Engineer: The target is a DUF2190 family protein from a Patescibacteria bacterium: MFGGLNEKIAHFSSIGTANELAYVYFDKAVVIKKVWVINSAAVTYAAATLELEAKVINRGTDGLGTAVIATLGTDVNWAAHVAKISDITDTELDAGIIVSLQRAHTAGTPLGVLSGGITYVEGSL

The starting design is an 88-residue minibinder: QSAALRRRLIRQFKQLKRQNRQIEPQINRLLRAARGRQARRRRRYRRGYGDGSHITDPRDRQQYRRLVNQKRQNEQQMQRLAARIQQQ

The two are predicted to dock like this:
Amino acid sequence: MFGGLNEKIAHFSSIGTANELAYVYFDKAVVIKKVWVINSAAVTYAAATLELEAKVINRGTDGLGTAVIATLGTDVNWAAHVAKISDITDTELDAGIIVSLQRAHTAGTPLGVLSGGITYVEGSL
Amino acid sequence: QSAALRRRLIRQFKQLKRQNRQIEPQINRLLRAARGRQARRRRRYRRGYGDGSHITDPRDRQQYRRLVNQKRQNEQQMQRLAARIQQQ
């Protein structure tokens, strides 16, 4: 499978400041290439902040999966409107897999509105 | 005194968080390796259950279970530490 010519983008719905989840459903087997997130507001990582990051999780076909595909922006400042990107070259997902985007924060200021996406190819390695 | 305790608890929380960040790619490598073995055998393949049910090698399955359990235990301890830190 050749990259750039076959690459597709799936977008997560935007999620607000609450503990919301957004989902992408893959109806075909795919290979994940890249994950990115964009935060709407600048957030400073303070000494009191215990956790500040975004996670993309393989939920499986039944919603029970907890495998982390990517963690972005772990315990760093987040600029508004700037993408954080994770290159992922080795994640194959079967048809019917659900992927979620979520914030993870503990103490301190949470991230603002997140949006994001997944770059992928159809098929298997 | 209270400040010193709080700082100690924060360090413990962040140490467990770092451990889990190291565990996560190891879990993913085990999941990926199981997919590669099934593909070489040209069998119908289901991947990405997230629970590791497609891992058939007994040594890999035992290692996967150990890593997942350690991560879960760390997460539970992190929750307890966060509660204590917020009470300070």

How does it sit?

Analyst: Its first helix lies along the target's strands. Binder I10 and F13, with I85 from the second helix, gather around target L50. Binder K17, R21 and R35 form salt bridges with the target's acidic residues, while E24 and N28 meet target V68. Every structure and change in binding here is computed, not measured.

Engineer: Binder G48, in the loop between the helices, grazes target I97. True or false: G48H weakens predicted binding.

Analyst: False; it barely shifts. The histidine rests against target T61, and binder K14 gains contact with target L50, for no evident benefit. The starting design remains the running best.

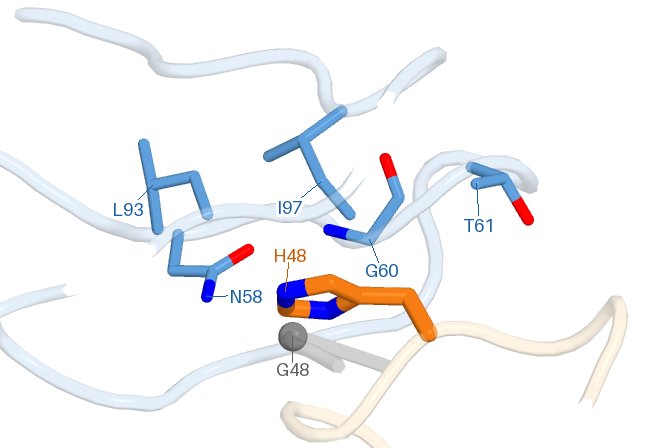
G48H near target G60, T61 and I97, with the old side chain gray, the new one orange and target residues blue. These views use one predicted model apiece and draw its polar contacts as dashes; some don't hold up in repeat predictions, and the text doesn't count them.

Engineer: Binder E24 leans on target V68. What is the expected effect of E24D?

Analyst: Essentially none. Aspartate still reaches V68 and keeps the negative charge, which may be why the shorter side chain serves about as well.

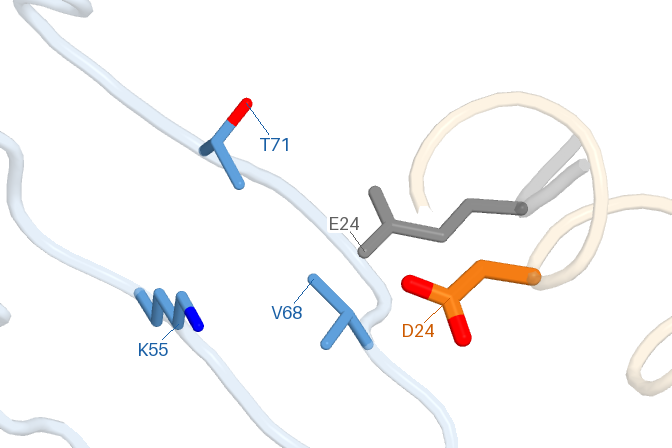
E24D beside target K55, V68 and T71.

Engineer: Binder F13 sits against target L50. Does F13L hurt or help predicted binding?

Analyst: It hurts badly, and the mutant has no reliable placement on the target. Leucine is hydrophobic too, so the site probably needs the size or flat face of the ring.

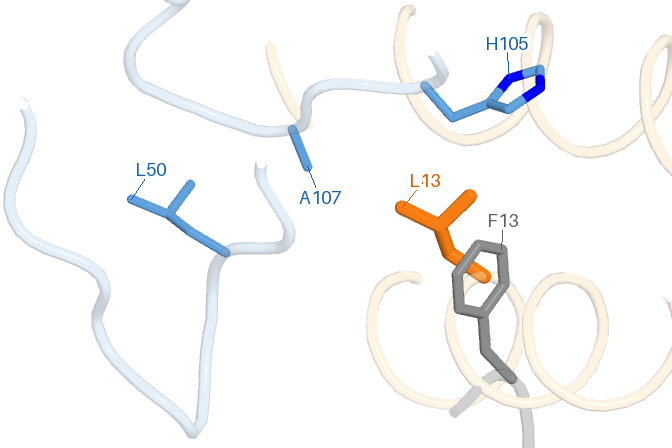
F13L with target L50, H105 and A107.

Engineer: Back at binder E24, against target V68, is E24M likely to gain or lose affinity?

Analyst: Likely to lose a great deal, with no dependable bound arrangement emerging. Since aspartate is tolerated and methionine is not, I infer that the acidic group matters, perhaps because target K55 is nearby.

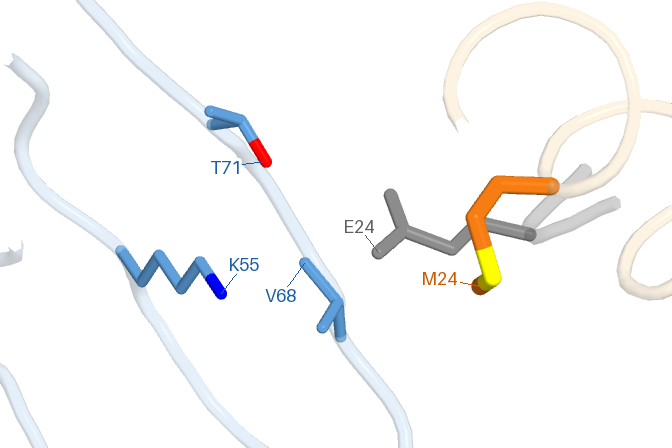
E24M beside target K55, V68 and T71.

Engineer: Binder G50, in the loop, brushes target G65, T66 and A67. True or false: G50F makes a weaker binder in the prediction.

Analyst: False; it stays about level. The ring settles against target G60, so there seems to be room for it but little to gain.

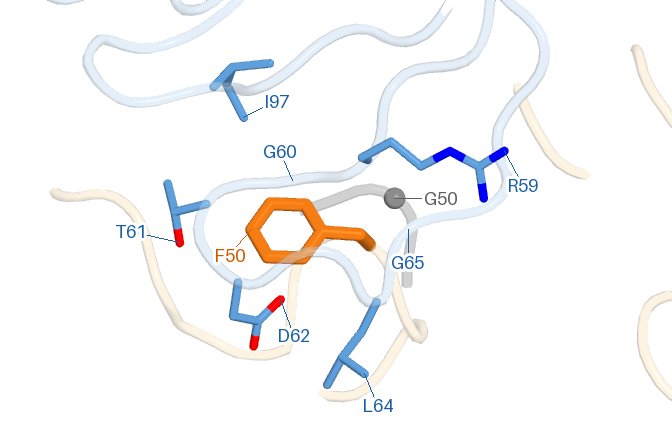
G50F among target G60, T61, D62 and L64.

Engineer: Binder K17 hydrogen-bonds to the backbone of target L50, touches E51 and forms a salt bridge with D75. What should we expect from K17F?

Analyst: Much weaker predicted binding, with no trustworthy docking. Phenylalanine offers neither a charge nor a hydrogen-bond donor, which probably leaves this acidic patch without a partner.

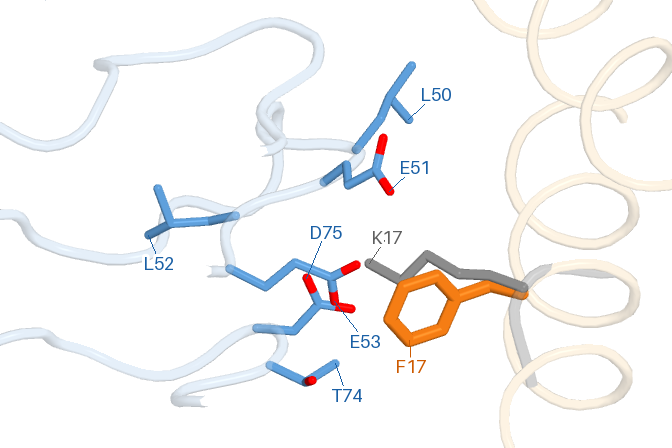
K17F laid onto the earlier design's pose, near target L50, E51, E53 and D75.

Engineer: Take binder F13 again, on target L50. Does F13R hurt or help in the prediction?

Analyst: It hurts severely, and where the mutant would sit is uncertain. Arginine is large, but flexible and charged. Together with the leucine result, this suggests that neither bulk nor hydrophobicity alone can stand in for the ring.

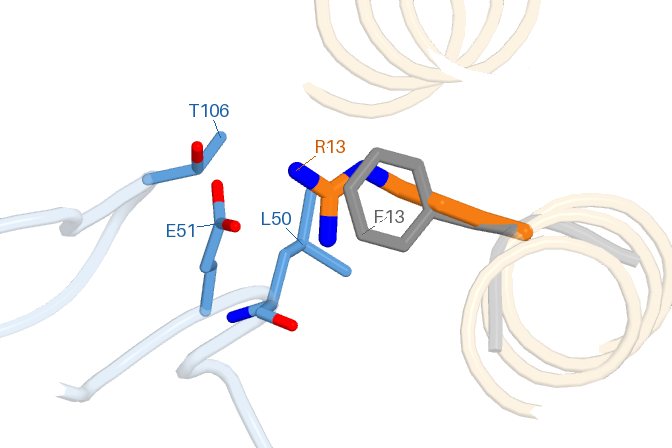
F13R laid onto the earlier design's pose, near target L50, E51 and T106.

Engineer: Binder R37, on the first helix, has no lasting contact with the target. Is R37Q likely to gain or lose affinity?

Analyst: Likely to gain, so R37Q carries forward as the running best. The glutamine makes no lasting contact either. Elsewhere, binder K71 gains a hydrogen bond to the backbone of target T66, and binder K14 loses one to target Y45. The contacts don't explain the gain, though easing repulsion in this arginine-rich stretch of the binder might.

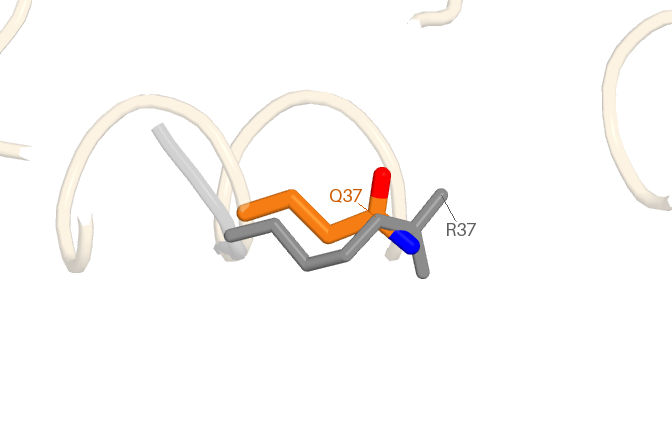
R37Q, with the old binder laid onto the new pose and no target residue close enough to draw.

Engineer: Binder N28 hydrogen-bonds to the backbone of target V68. True or false: N28W weakens predicted binding.

Analyst: True, and by a wide margin. Tryptophan lies against target T91 instead, the binder shifts, and its E24 loses a salt bridge that it makes with target K55 in the running best. A small amide probably fits this strand where a bulky ring cannot.

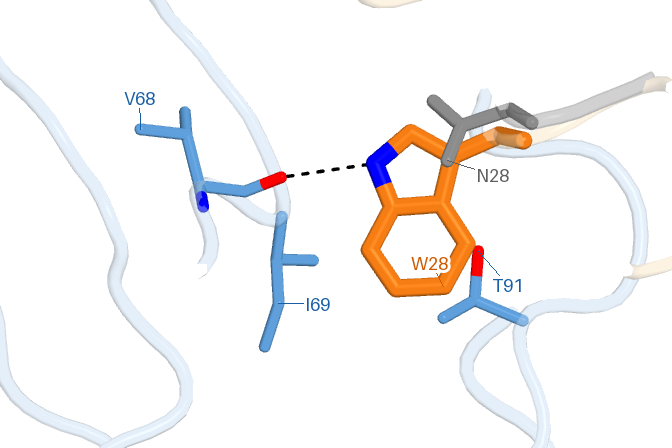
N28W near target V68, I69 and T91, with the old binder laid onto the new pose.

Engineer: Binder Y49, in the loop, lightly touches target T61 and D62. What is the expected effect of Y49D?

Analyst: It is expected to diminish binding. The aspartate hydrogen-bonds to target N58 but comes close to target D94, and repulsion between the two acids plausibly outweighs the new bond. Binder K71 also lets go of target T66.

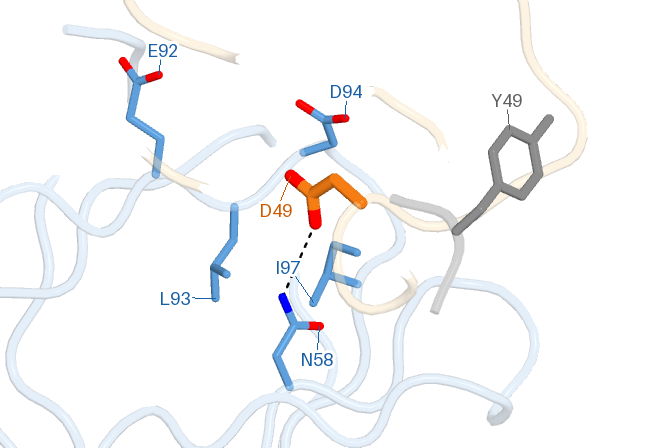
Y49D near target N58, E92 and D94, with the old binder laid onto the new pose.

Engineer: Binder R21 forms a salt bridge with target E53, though it also lies near the positive K55. Does R21L hurt or help predicted binding?

Analyst: It hurts. Leucine nestles against target T71 and T74, but the binder moves and its R35 loses the salt bridge to target D94. Escaping K55 and adding hydrophobic contact apparently don't repay the lost charge pairs.

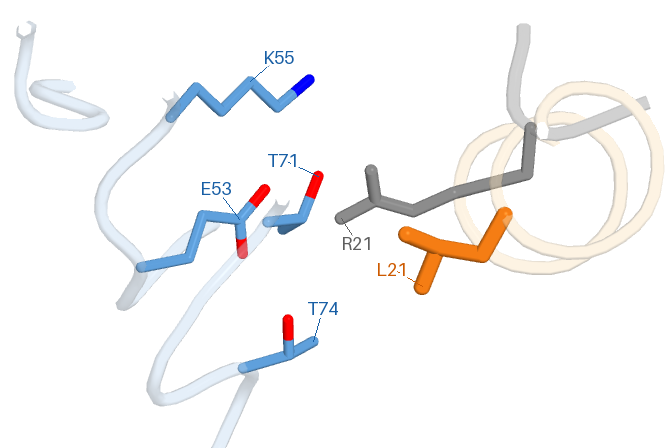
R21L among target E53, K55, T71 and T74.

Engineer: In the running best, the backbone of binder G48 hydrogen-bonds to target T61 and D94. Is G48T likely to gain or lose affinity?

Analyst: Likely to gain, and the running best becomes R37Q/G48T. Position 48 gives up D94, but keeps its backbone pairing with T61, adds another hydrogen bond to that residue, and fits against target G60 and I97. Threonine's short, branched side chain probably fills the space while steadying an extended backbone. Binder F13 also reaches target E51, and binder K14 regains target Y45.

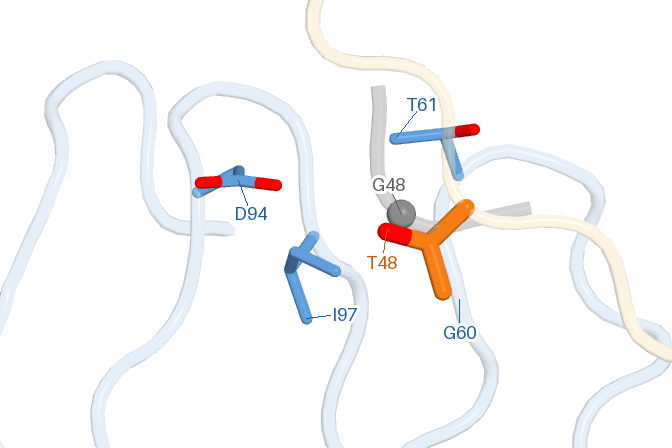
G48T with target G60, T61, D94 and I97.

Engineer: Binder T48 now touches target G60 and I97 and bonds to T61 through its backbone. True or false: T48H weakens predicted binding.

Analyst: True, greatly. Histidine touches and hydrogen-bonds to T61, but the backbone pairing and the fit against G60 and I97 disappear. Binder Y49 and G50 lose hold of target D62, and binder D51 comes near that like charge. Histidine roughly matched glycine earlier, so the drop probably reflects losing the loop arrangement that threonine supports.

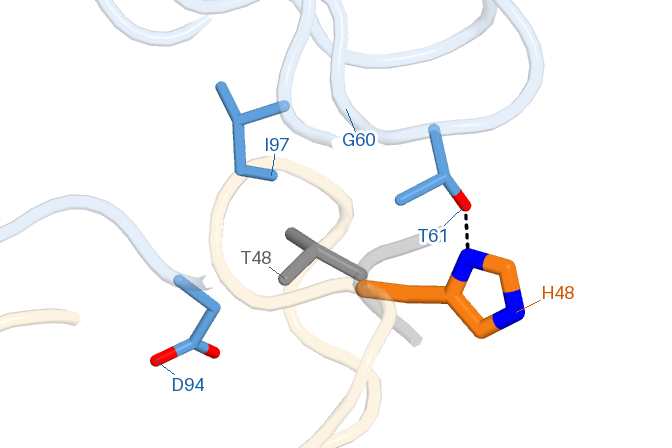
T48H with target G60, T61, D94 and I97.

Engineer: Binder R47, also in the loop, only skims target T61. What is the expected effect of R47E?

Analyst: Weaker predicted binding. The backbone at 47 gains a hydrogen bond to target D94, but binder K17 loses its contacts with target E51 and E53, and binder R21 takes over E53. A negative charge may be unwelcome near target E92 and D94, although the contacts show no direct repulsion.

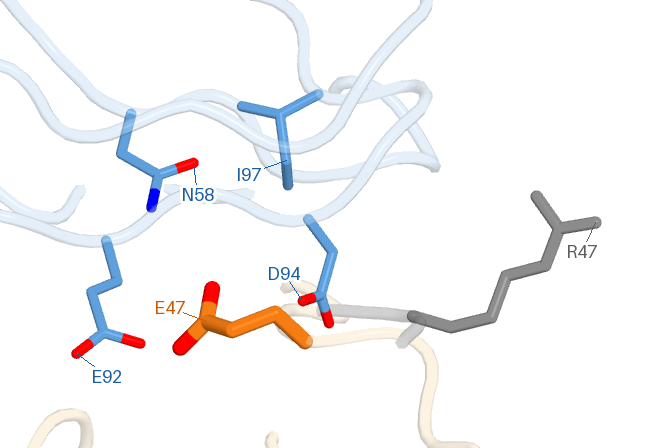
R47E near target N58, E92 and D94, with the old binder laid onto the new pose.

Engineer: The binder's own Y45, in the loop, makes no persistent contact with the target. Does Y45T hurt or help predicted binding?

Analyst: Neither. Threonine stays clear of the target too, which likely explains the indifference. Binder R21 picks up a salt bridge with target E53, but the running best is unchanged.

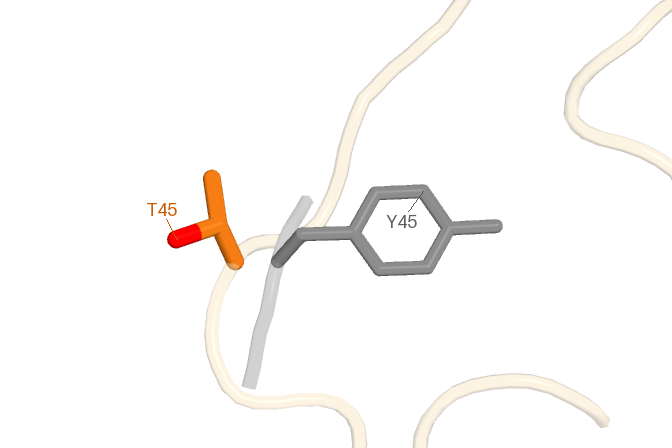
Y45T, with no target residue near enough to draw.

Engineer: Binder G50 now hydrogen-bonds through its backbone to target D62. Is G50A likely to gain or lose affinity?

Analyst: Likely to lose a lot. Alanine keeps that bond and touches target L64, but binder T48 loses contact with target I97. Phenylalanine was tolerated here in the starting design, so glycine isn't always required. Perhaps the loop has less room to adjust once T48 holds it against the target.

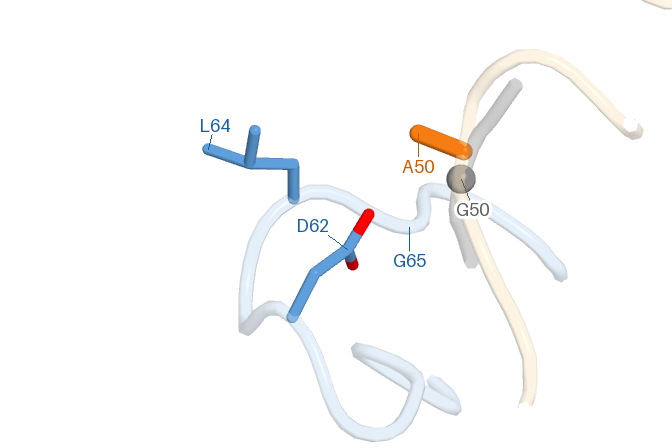
G50A beside target D62, L64 and G65.

Engineer: Binder K17 now touches target E51 and forms salt bridges with E53 and D75. True or false: K17Y weakens predicted binding.

Analyst: True, drastically, and no convincing complex emerges. Tyrosine can donate a hydrogen bond yet fares badly, as phenylalanine does. That points to the missing positive charge, though a rigid ring may also fit poorly.

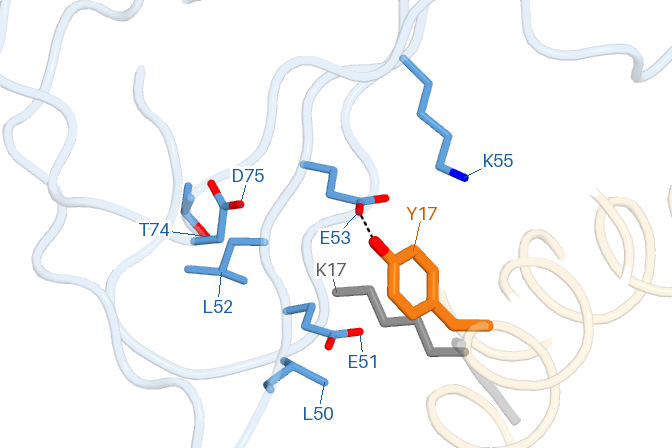
K17Y among target E51, E53, T74 and D75.

Engineer: Which design is best overall?

Analyst: R37Q/G48T, which is predicted to bind far better than the start, with a confidently modelled interface: QSAALRRRLIRQFKQLKRQNRQIEPQINRLLRAARGQQARRRRRYRRTYGDGSHITDPRDRQQYRRLVNQKRQNEQQMQRLAARIQQQ

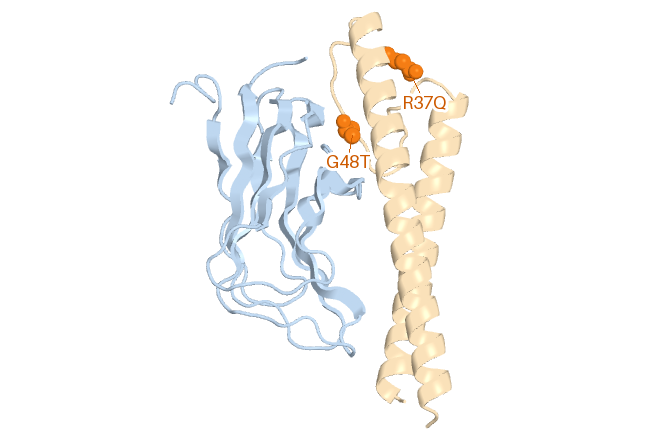
The whole final complex, target pale blue and binder pale orange, with the side chains that differ from the start as orange spheres.

Engineer: What does this target want from a binder?

Analyst: The predictions favor a hydrophobic cluster around target L50, with phenylalanine at binder position 13, supported by I10 and I85. They favor lysine at binder 17, facing target E53 and D75, and arginine at 21. Near target V68, they prefer an acid at binder 24 and a small amide at 28. Binder R35 pairs with target E92 and D94, though no replacement tests it.

In the binder's loop, they favor threonine at 48, against target G60 and I97 and backbone-paired with T61, with glycine at 50 when that threonine is present. Away from the interface, glutamine does better than arginine at binder 37.

The predictions argue against leucine or arginine at binder 13, aromatic rings at 17 or 28, hydrophobic replacements at 21 or 24, and acids at 47 or 49, near the target's own acidic residues.